# Tuning a minibinder against a Flavobacterium lipocalin-like protein

The target is a lipocalin-like domain-containing protein from Flavobacterium. Its binding site combines a helical surface, where greasy side chains lie among charged ones, with neighbouring strands and loops that carry several lysines.

Target sequence: MLVGLTAQAQSKEWLSKSWQIDVEAMRAVLQTRLTEDTNYANLAEGDRLLALQTALQKIEGIKVVYQADGSYTSETSKGLKKGTWKADFEAQKVTVVLEDKNQIFDIVQLTANQLVLRTDKGMLLYFKPLS

Starting binder, 94 residues: SKEEVIEELREFVEELRENAEGENSERVAETAERIVDAFEEDDDFDPNDPDFIDKIWDIDIDVDVLDIDNLLVLAIIVILFSRLRERRAAAANQ

Predicted structure:
Amino acid sequence: MLVGLTAQAQSKEWLSKSWQIDVEAMRAVLQTRLTEDTNYANLAEGDRLLALQTALQKIEGIKVVYQADGSYTSETSKGLKKGTWKADFEAQKVTVVLEDKNQIFDIVQLTANQLVLRTDKGMLLYFKPLS
Amino acid sequence: SKEEVIEELREFVEELRENAEGENSERVAETAERIVDAFEEDDDFDPNDPDFIDKIWDIDIDVDVLDIDNLLVLAIIVILFSRLRERRAAAANQ
């Protein structure tokens, strides 16, 4: 079933703003990866918890901005990167071009107050509106 | 010593590789090995440097989009280095 033109405009309006990593939602994602992925089977429980907290500290300040004109910015601990974006709301995908690389996400959830993307490796990234 | 730290890190990478169960698992192990290679090749890397942990955080793991698994690998390596430093400090005090 195709999304109508009004629904596509609404989705574009919701996506076109500033987002920050939802650190508490990401806690569950990372914790599940650390406890269920056999790559991490050799970690003691205390080390697993510390790895979780270390990773959460690294992502805590991540912010992304999708501007209506197709401009994209990403702010991480390594600094600010700029690029472009385009979305196919019918396919539920957004493509970001950053430093000559294409990054394609599945849009798992998009509302005025929540953005959930899935990477090509299957990882969920949870975002909430910046302010 | 640096040689001993690198050897222990390579044992960790070998365990990651032995436990790998697919393409994503292999990518995690390859990323970890690349990080350890960078440590070994960098004559300026000193595991006893008080700024060493900050240097690990500056290794090219960019959480922008594709590298959440690399983030976890980096966090684990930071923890292993911290454990190694603590155990060596404790042994020197014995």

Every structure here is a computational prediction, and every outcome is calculated from the modelled interface rather than measured. Each variant is built on, and compared with, the best design so far, called the baseline.

## 1. Glu15Thr

Glu15, in the binder's first helix, only grazes target Asn42. What does a shorter, uncharged threonine do here?

Prediction: The variant scores about level with the baseline and is not kept. Thr15 has no lasting contact with the target, which suggests a peripheral position. Elsewhere, binder Val65 and Leu66 pick up target Ile62 and Phe105, to no evident benefit.

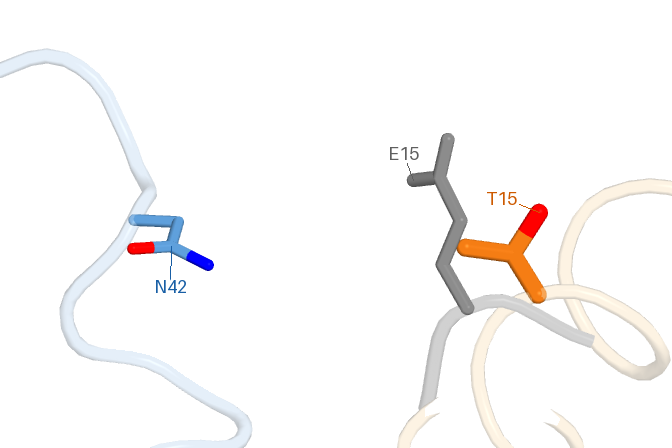
Glu15Thr near target Asn42, with the old side chain in gray, the new one in orange and the target in blue. Only one of the repeated predictions is pictured each time, with dashes for its possible hydrogen bonds; the text counts only contacts that most of the models share.

## 2. Asn24Arg

Asn24, in binder helix 2, brushes target Arg33, Asp37 and Lys121. How does a long, positive arginine fare among these mixed charges?

Prediction: The modelled interface is essentially unchanged, so Asn24 stays. Arg24 lies against target Arg33, and repulsion between their like charges may cancel the value of that packing.

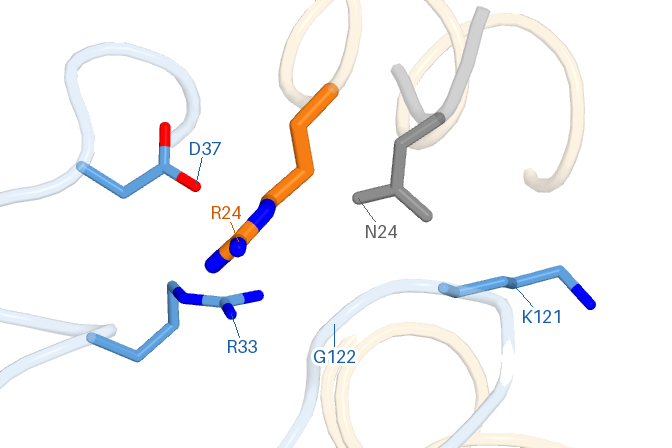
Asn24Arg with target Arg33, Asp37, Lys121 and Gly122.

## 3. Ile76Pro

Ile76, in binder helix 4, rests against target Tyr40 and Leu43. What happens when proline takes its place?

Prediction: This variant is predicted to bind more weakly and is dropped. It has no reliable placement on the target. Proline lacks the backbone hydrogen-bond donor a helix relies on, so it probably distorts helix 4 as well as removing a hydrophobic contact.

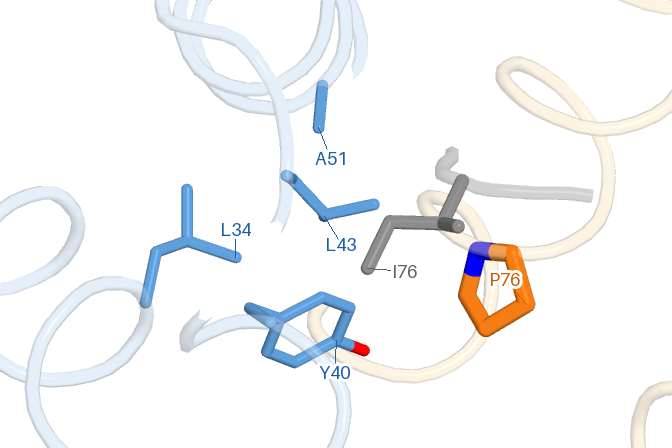
Ile76Pro with target Leu34, Tyr40, Leu43 and Ala51.

## 4. Ala75Gly

The methyl group of Ala75, also in binder helix 4, meets target Ala51 and Thr54. What follows from removing it?

Prediction: Glycine comes out behind in the prediction, and alanine stays. Gly75 hardly reaches either partner, although binder Asp69 gains a hydrogen bond to target Tyr40. Lost packing and a more flexible helix are both plausible costs.

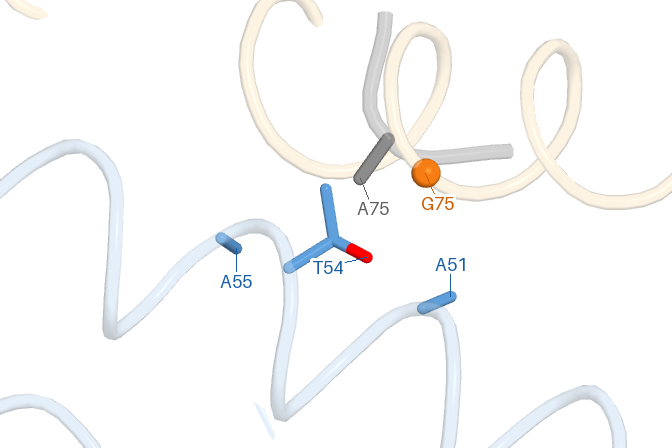
Ala75Gly facing target Ala51, Thr54 and Ala55.

## 5. Ser25Arg

Ser25, in binder helix 2, hydrogen-bonds to target Asn39. Does a much larger arginine change the picture?

Prediction: The two designs score about the same, and the baseline stands. Arg25 merely skims target Asn39, binder Leu16 loses its contact with that residue, and binder Arg27 comes near the like-charged target Arg33. The serine's hydrogen bond appears dispensable.

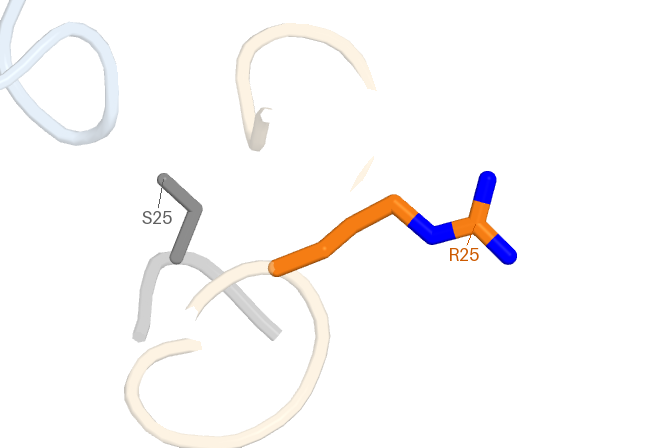
Ser25Arg, with the old binder laid onto the new pose and no target residue close enough to draw.

## 6. Ser25Gln + Trp57Asn + Leu71Met

Binder Ser25 bonds to target Asn39. In binder helices 3 and 4, Trp57 covers target Thr54 and Lys58, and Leu71 meets target Ala55 and Lys58. How do two amides and a methionine compare?

Prediction: The modelled interface deteriorates, and the mutations are discarded. The binder's position is too uncertain to assign contacts. Losing the aromatic surface at position 57 is one possible cause, but the three effects cannot be separated.

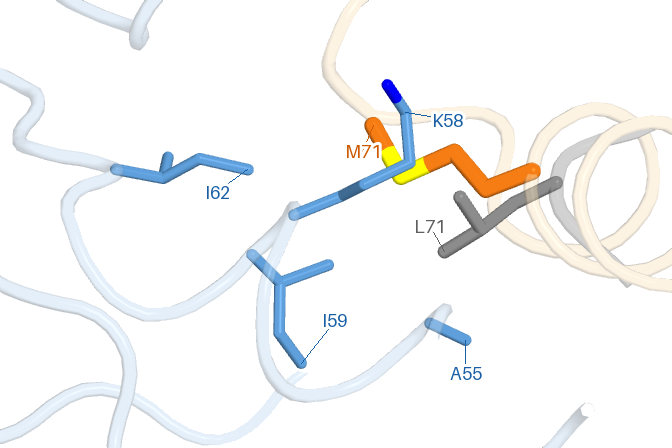
Leu71Met with target Ala55, Lys58, Ile59 and Ile62.

## 7. Trp57Ser + Leu66Arg + Leu72Glu

Binder Trp57 lies on target Thr54 and Lys58, while Leu66, in a binder loop, has no regular partner. Leu72, in binder helix 4, nestles among target Leu30, Arg33, Leu34 and Tyr40. What if all three become polar or charged?

Prediction: The variant scores far below the baseline and is set aside, with no trustworthy docked arrangement. Burying glutamate among mostly hydrophobic neighbours may be costly even with target Arg33 nearby, though the other mutations could contribute.

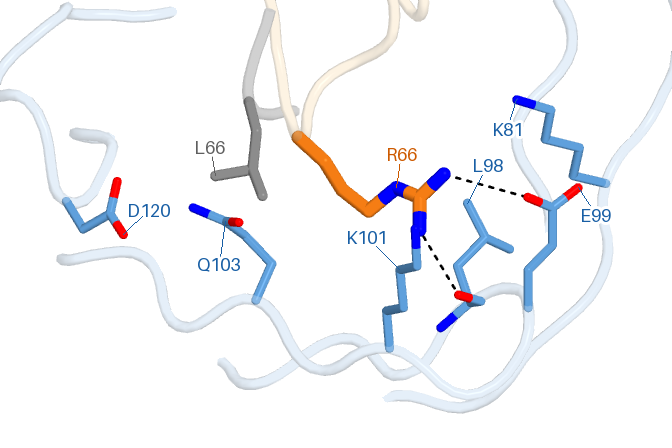
Leu66Arg with target Lys81, Leu98, Glu99, Lys101, Gln103 and Asp120.

## 8. Ile61Pro

Ile61 sits in the loop between binder helices 3 and 4 and makes no consistent target contact. What does proline do in this setting?

Prediction: The variant is predicted to bind more tightly and becomes the baseline. Binder Pro61 and Asp60 form backbone hydrogen bonds to target Lys81 and Lys78, respectively. Binder Asp69 bonds to target Tyr40 and binder Leu71 reaches target Leu30, while binder Trp57 leaves target Thr54. Proline restricts the backbone, and may hold this loop in a shape that suits the lysines.

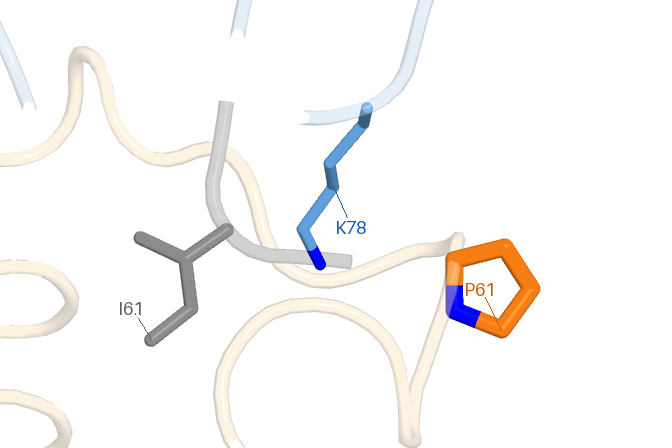
Ile61Pro near target Lys78, with the old binder laid onto the new pose.

## 9. Ser25Ala + Trp57Phe + Val65Asp

Binder Ser25 now only brushes target Asp37 and Asn39. Binder Trp57 leans on target Lys58 and makes a backbone hydrogen bond to target Lys78, while Val65, in the binder loop, touches target Thr76 and Lys78. What comes of dropping a hydroxyl, shrinking a ring and adding an acid?

Prediction: The modelled interface improves, and all three mutations carry forward. Ala25 meets target Tyr40, and Phe57 covers target Thr54 and Lys58. Asp65 forms a salt bridge with target Lys81, hydrogen-bonds to target Ser74 and contacts target Thr76 and Leu98. An acid plausibly suits this lysine-rich patch, but no mutation is tested alone, and contacts also shift around binder Asn24, Leu66, Ile68 and Asp69.

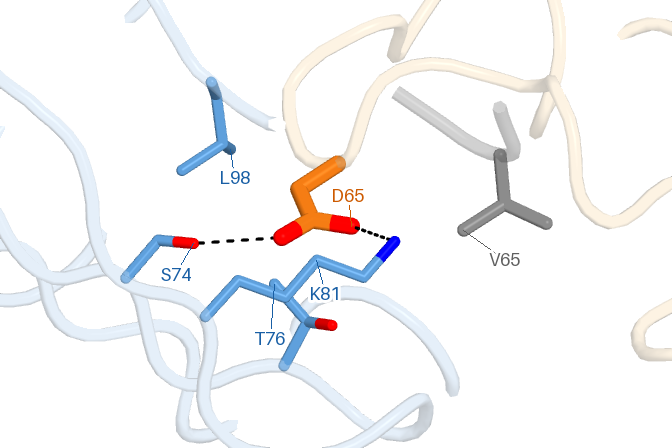
Val65Asp with target Ser74, Thr76, Lys81 and Leu98, the old binder laid onto the new pose.

## 10. Ala25Gly + Phe57Arg + Arg83Gln

Binder Ala25 touches target Tyr40, and binder Phe57 lies over target Thr54 and Lys58. Arg83, in binder helix 4, pairs with target Asp47. How does the interface respond to a glycine and a relocated positive charge?

Prediction: It deteriorates sharply, leaving no dependable model of the complex, and the baseline holds. Arginine might repel target Lys58, glutamine cannot keep the salt bridge, and glycine may loosen helix 2. Any of these could matter.

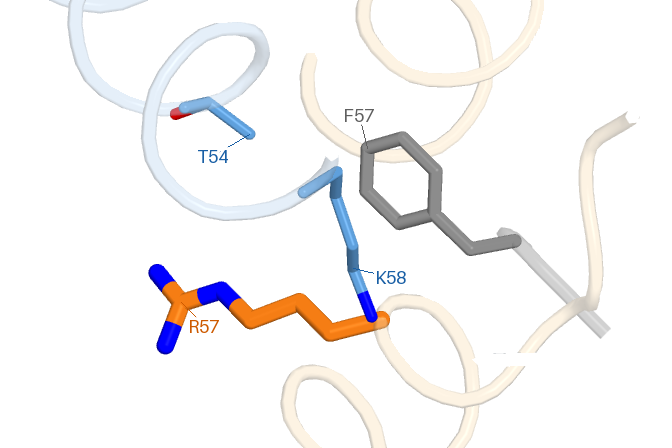
Phe57Arg with target Thr54 and Lys58, the variant laid onto the earlier design's pose.

## 11. Phe57Tyr + Asp65Val + Ala75Leu

Binder Phe57 contacts target Thr54 and Lys58, and binder Asp65 bridges to target Lys81. Binder Ala75 sits against target Ala51, Thr54 and Ala55. What is the effect of two larger side chains and a return to valine?

Prediction: The variant comes out far behind in the prediction and is rejected. Its placement is unresolved. Leucine may be too bulky where the helices meet, and valine gives up the salt bridge, though tyrosine's role is also unknown.

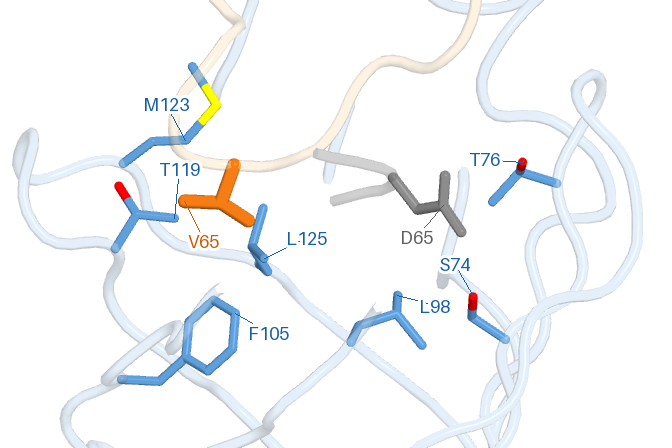
Asp65Val with target Ser74, Thr76, Leu98 and Phe105 among its neighbours, the variant laid onto the earlier design's pose.

## 12. Asp60Phe + Leu71Val + Ile79Gln

Binder Asp60 has a backbone hydrogen bond to target Lys78. In binder helix 4, Leu71 now just grazes target Lys58 and Ile59, while Ile79 rests on target Asp47, Leu50 and Ala51. What if the loop becomes greasier and the helix more polar?

Prediction: The combination scores below the baseline and is not adopted. Val71 settles against target Ala55, Lys58 and Ile59, and Gln79 keeps isoleucine's partners. Phe60 scarcely reaches target Lys78, however, and binder Asp65 loses its bridge to target Lys81. Poorer loop contacts, or an amide on a largely greasy patch, could explain the decline.

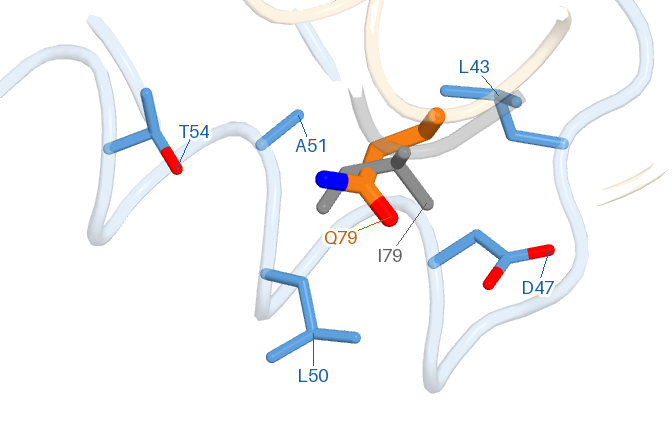
Ile79Gln with target Leu43, Asp47, Leu50, Ala51 and Thr54.

## 13. Val28Met + Asp69Val + Ile76Trp

Val28, in binder helix 2, lightly touches target Tyr40. In binder helix 4, Asp69 forms a salt bridge with target Arg33 and contacts target Lys121 and Met123, while Ile76 fits against target Leu34, Tyr40 and Leu43. How does extra hydrophobic bulk fare?

Prediction: This design is predicted to bind much more weakly and is left behind. No credible pose emerges. Tryptophan may overfill the isoleucine's space, and valine removes a charge pair, but neither effect is isolated.

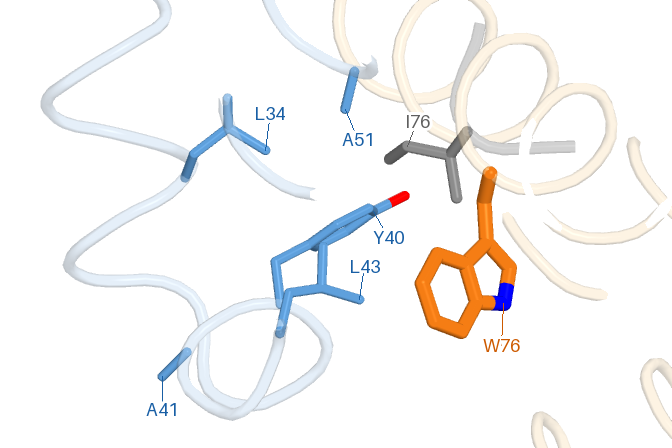
Ile76Trp with target Leu34, Tyr40, Ala41, Leu43 and Ala51.

## 14. Asp64His + Asp69Gly + Ile79Met

Asp64, in the binder loop, touches target Gln103, and binder Asp69 pairs with target Arg33. Binder Ile79 lies on target Asp47, Leu50 and Ala51. What happens when both acids go and the isoleucine becomes a flexible methionine?

Prediction: The variant scores far below the baseline, which is retained. Its contacts cannot be read with confidence. Removing acids beside a positively charged surface is a plausible cause, though methionine may share the blame.

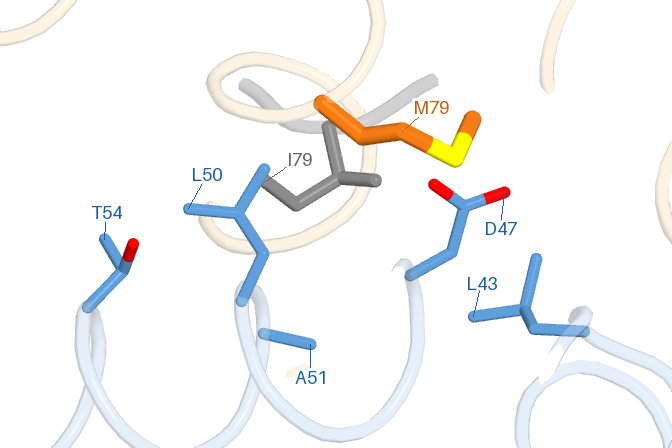
Ile79Met with target Leu43, Asp47, Leu50, Ala51 and Thr54.

## 15. Leu72Ala

In this baseline, Leu72 of binder helix 4 packs only against target Leu34. What does trimming it to a methyl group do?

Prediction: Alanine comes out ahead in the prediction and joins the baseline. Ala72 contacts both Arg33 and Leu34 of the target. Binder Ile68 regains target Met26 and Leu30, and binder Asn24 trades target Tyr40 for a hydrogen bond to the backbone of target Glu36. The loop gives up contacts with target Ser74 and Phe105. A smaller, still nonpolar side chain may let helix 4 seat more closely.

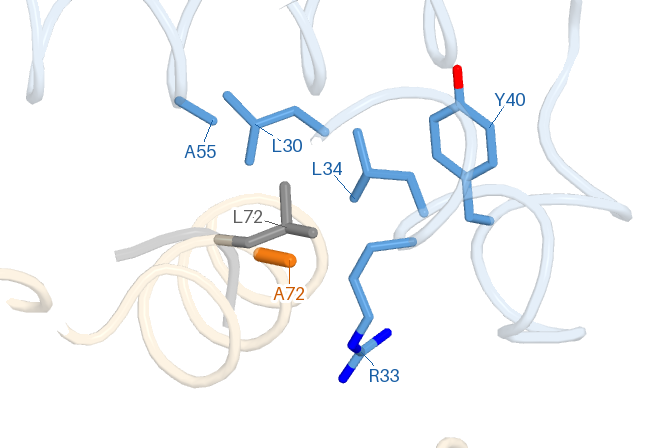
Leu72Ala with target Leu30, Arg33, Leu34, Tyr40 and Ala55.

## 16. Val63Glu + Asp64Ser + Leu66Asp

In the binder loop, Val63 skims target Lys78 and Lys101, Asp64 hydrogen-bonds to target Gln103, and Leu66 rests on target Ile62. How does a more polar, more acidic loop perform?

Prediction: The modelled interface deteriorates greatly, and the mutations are not kept. The binder shifts: Glu63 only brushes the target's lysines, Ser64 hardly meets target Gln103, and Asp66 finds no stable partner. Binder Ile68 also loses target Leu30. Negative charge apparently needs precise placement, and losing the loop's leucine may add to the cost.

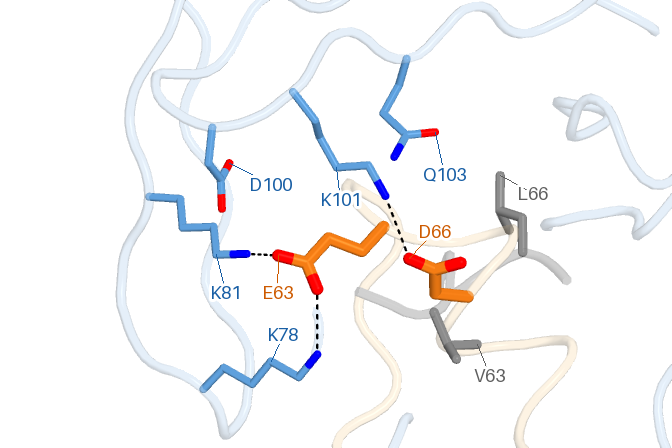
Leu66Asp and Val63Glu with target Lys78, Lys81, Asp100, Lys101 and Gln103, the old binder laid onto the new pose.

## The resulting design

The best design is variant 15, carrying Ser25Ala + Trp57Phe + Ile61Pro + Val65Asp + Leu72Ala. It scores far above the starting binder, and its interface is predicted with confidence.

Final sequence: SKEEVIEELREFVEELRENAEGENAERVAETAERIVDAFEEDDDFDPNDPDFIDKIFDIDPDVDDLDIDNLAVLAIIVILFSRLRERRAAAANQ

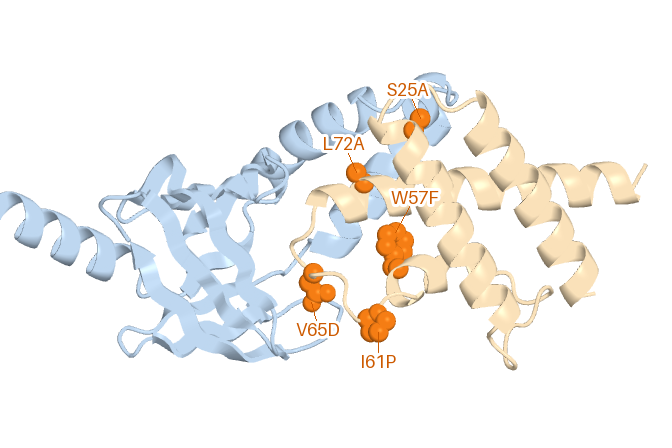
The final complex, with the target in pale blue, the binder in pale orange and the mutated side chains as orange spheres.

## What this target wants from a binder

The predictions favor a closely fitted hydrophobic face on binder helix 4. Ile68 engages target Met26, Leu30, Met123 and Leu125, while Leu71, Ile76 and Ile79 follow the target's helices. Between them, alanine is preferred to leucine at binder position 72 and to glycine at 75. Phe57 adds an aromatic contact from helix 3 with target Thr54 and Lys58.

Charge pairs frame this face, with binder Asp69 meeting target Arg33 and Lys121, and binder Arg83 meeting target Asp47. In the binder loop, the favored design has proline at 61, leucine at 66 and well-placed acids: Asp64 at target Gln103, Asp65 at target Lys78 and Lys81, and Asp67 at target Lys121.

The predictions argue against proline at binder position 76 and glycine at 75. More tentatively, since these mutations come in groups, they disfavor extra bulk at 75 or 76, charge at 66 or 72, and losing the ring at 57 or the salt bridges at 65, 69 and 83.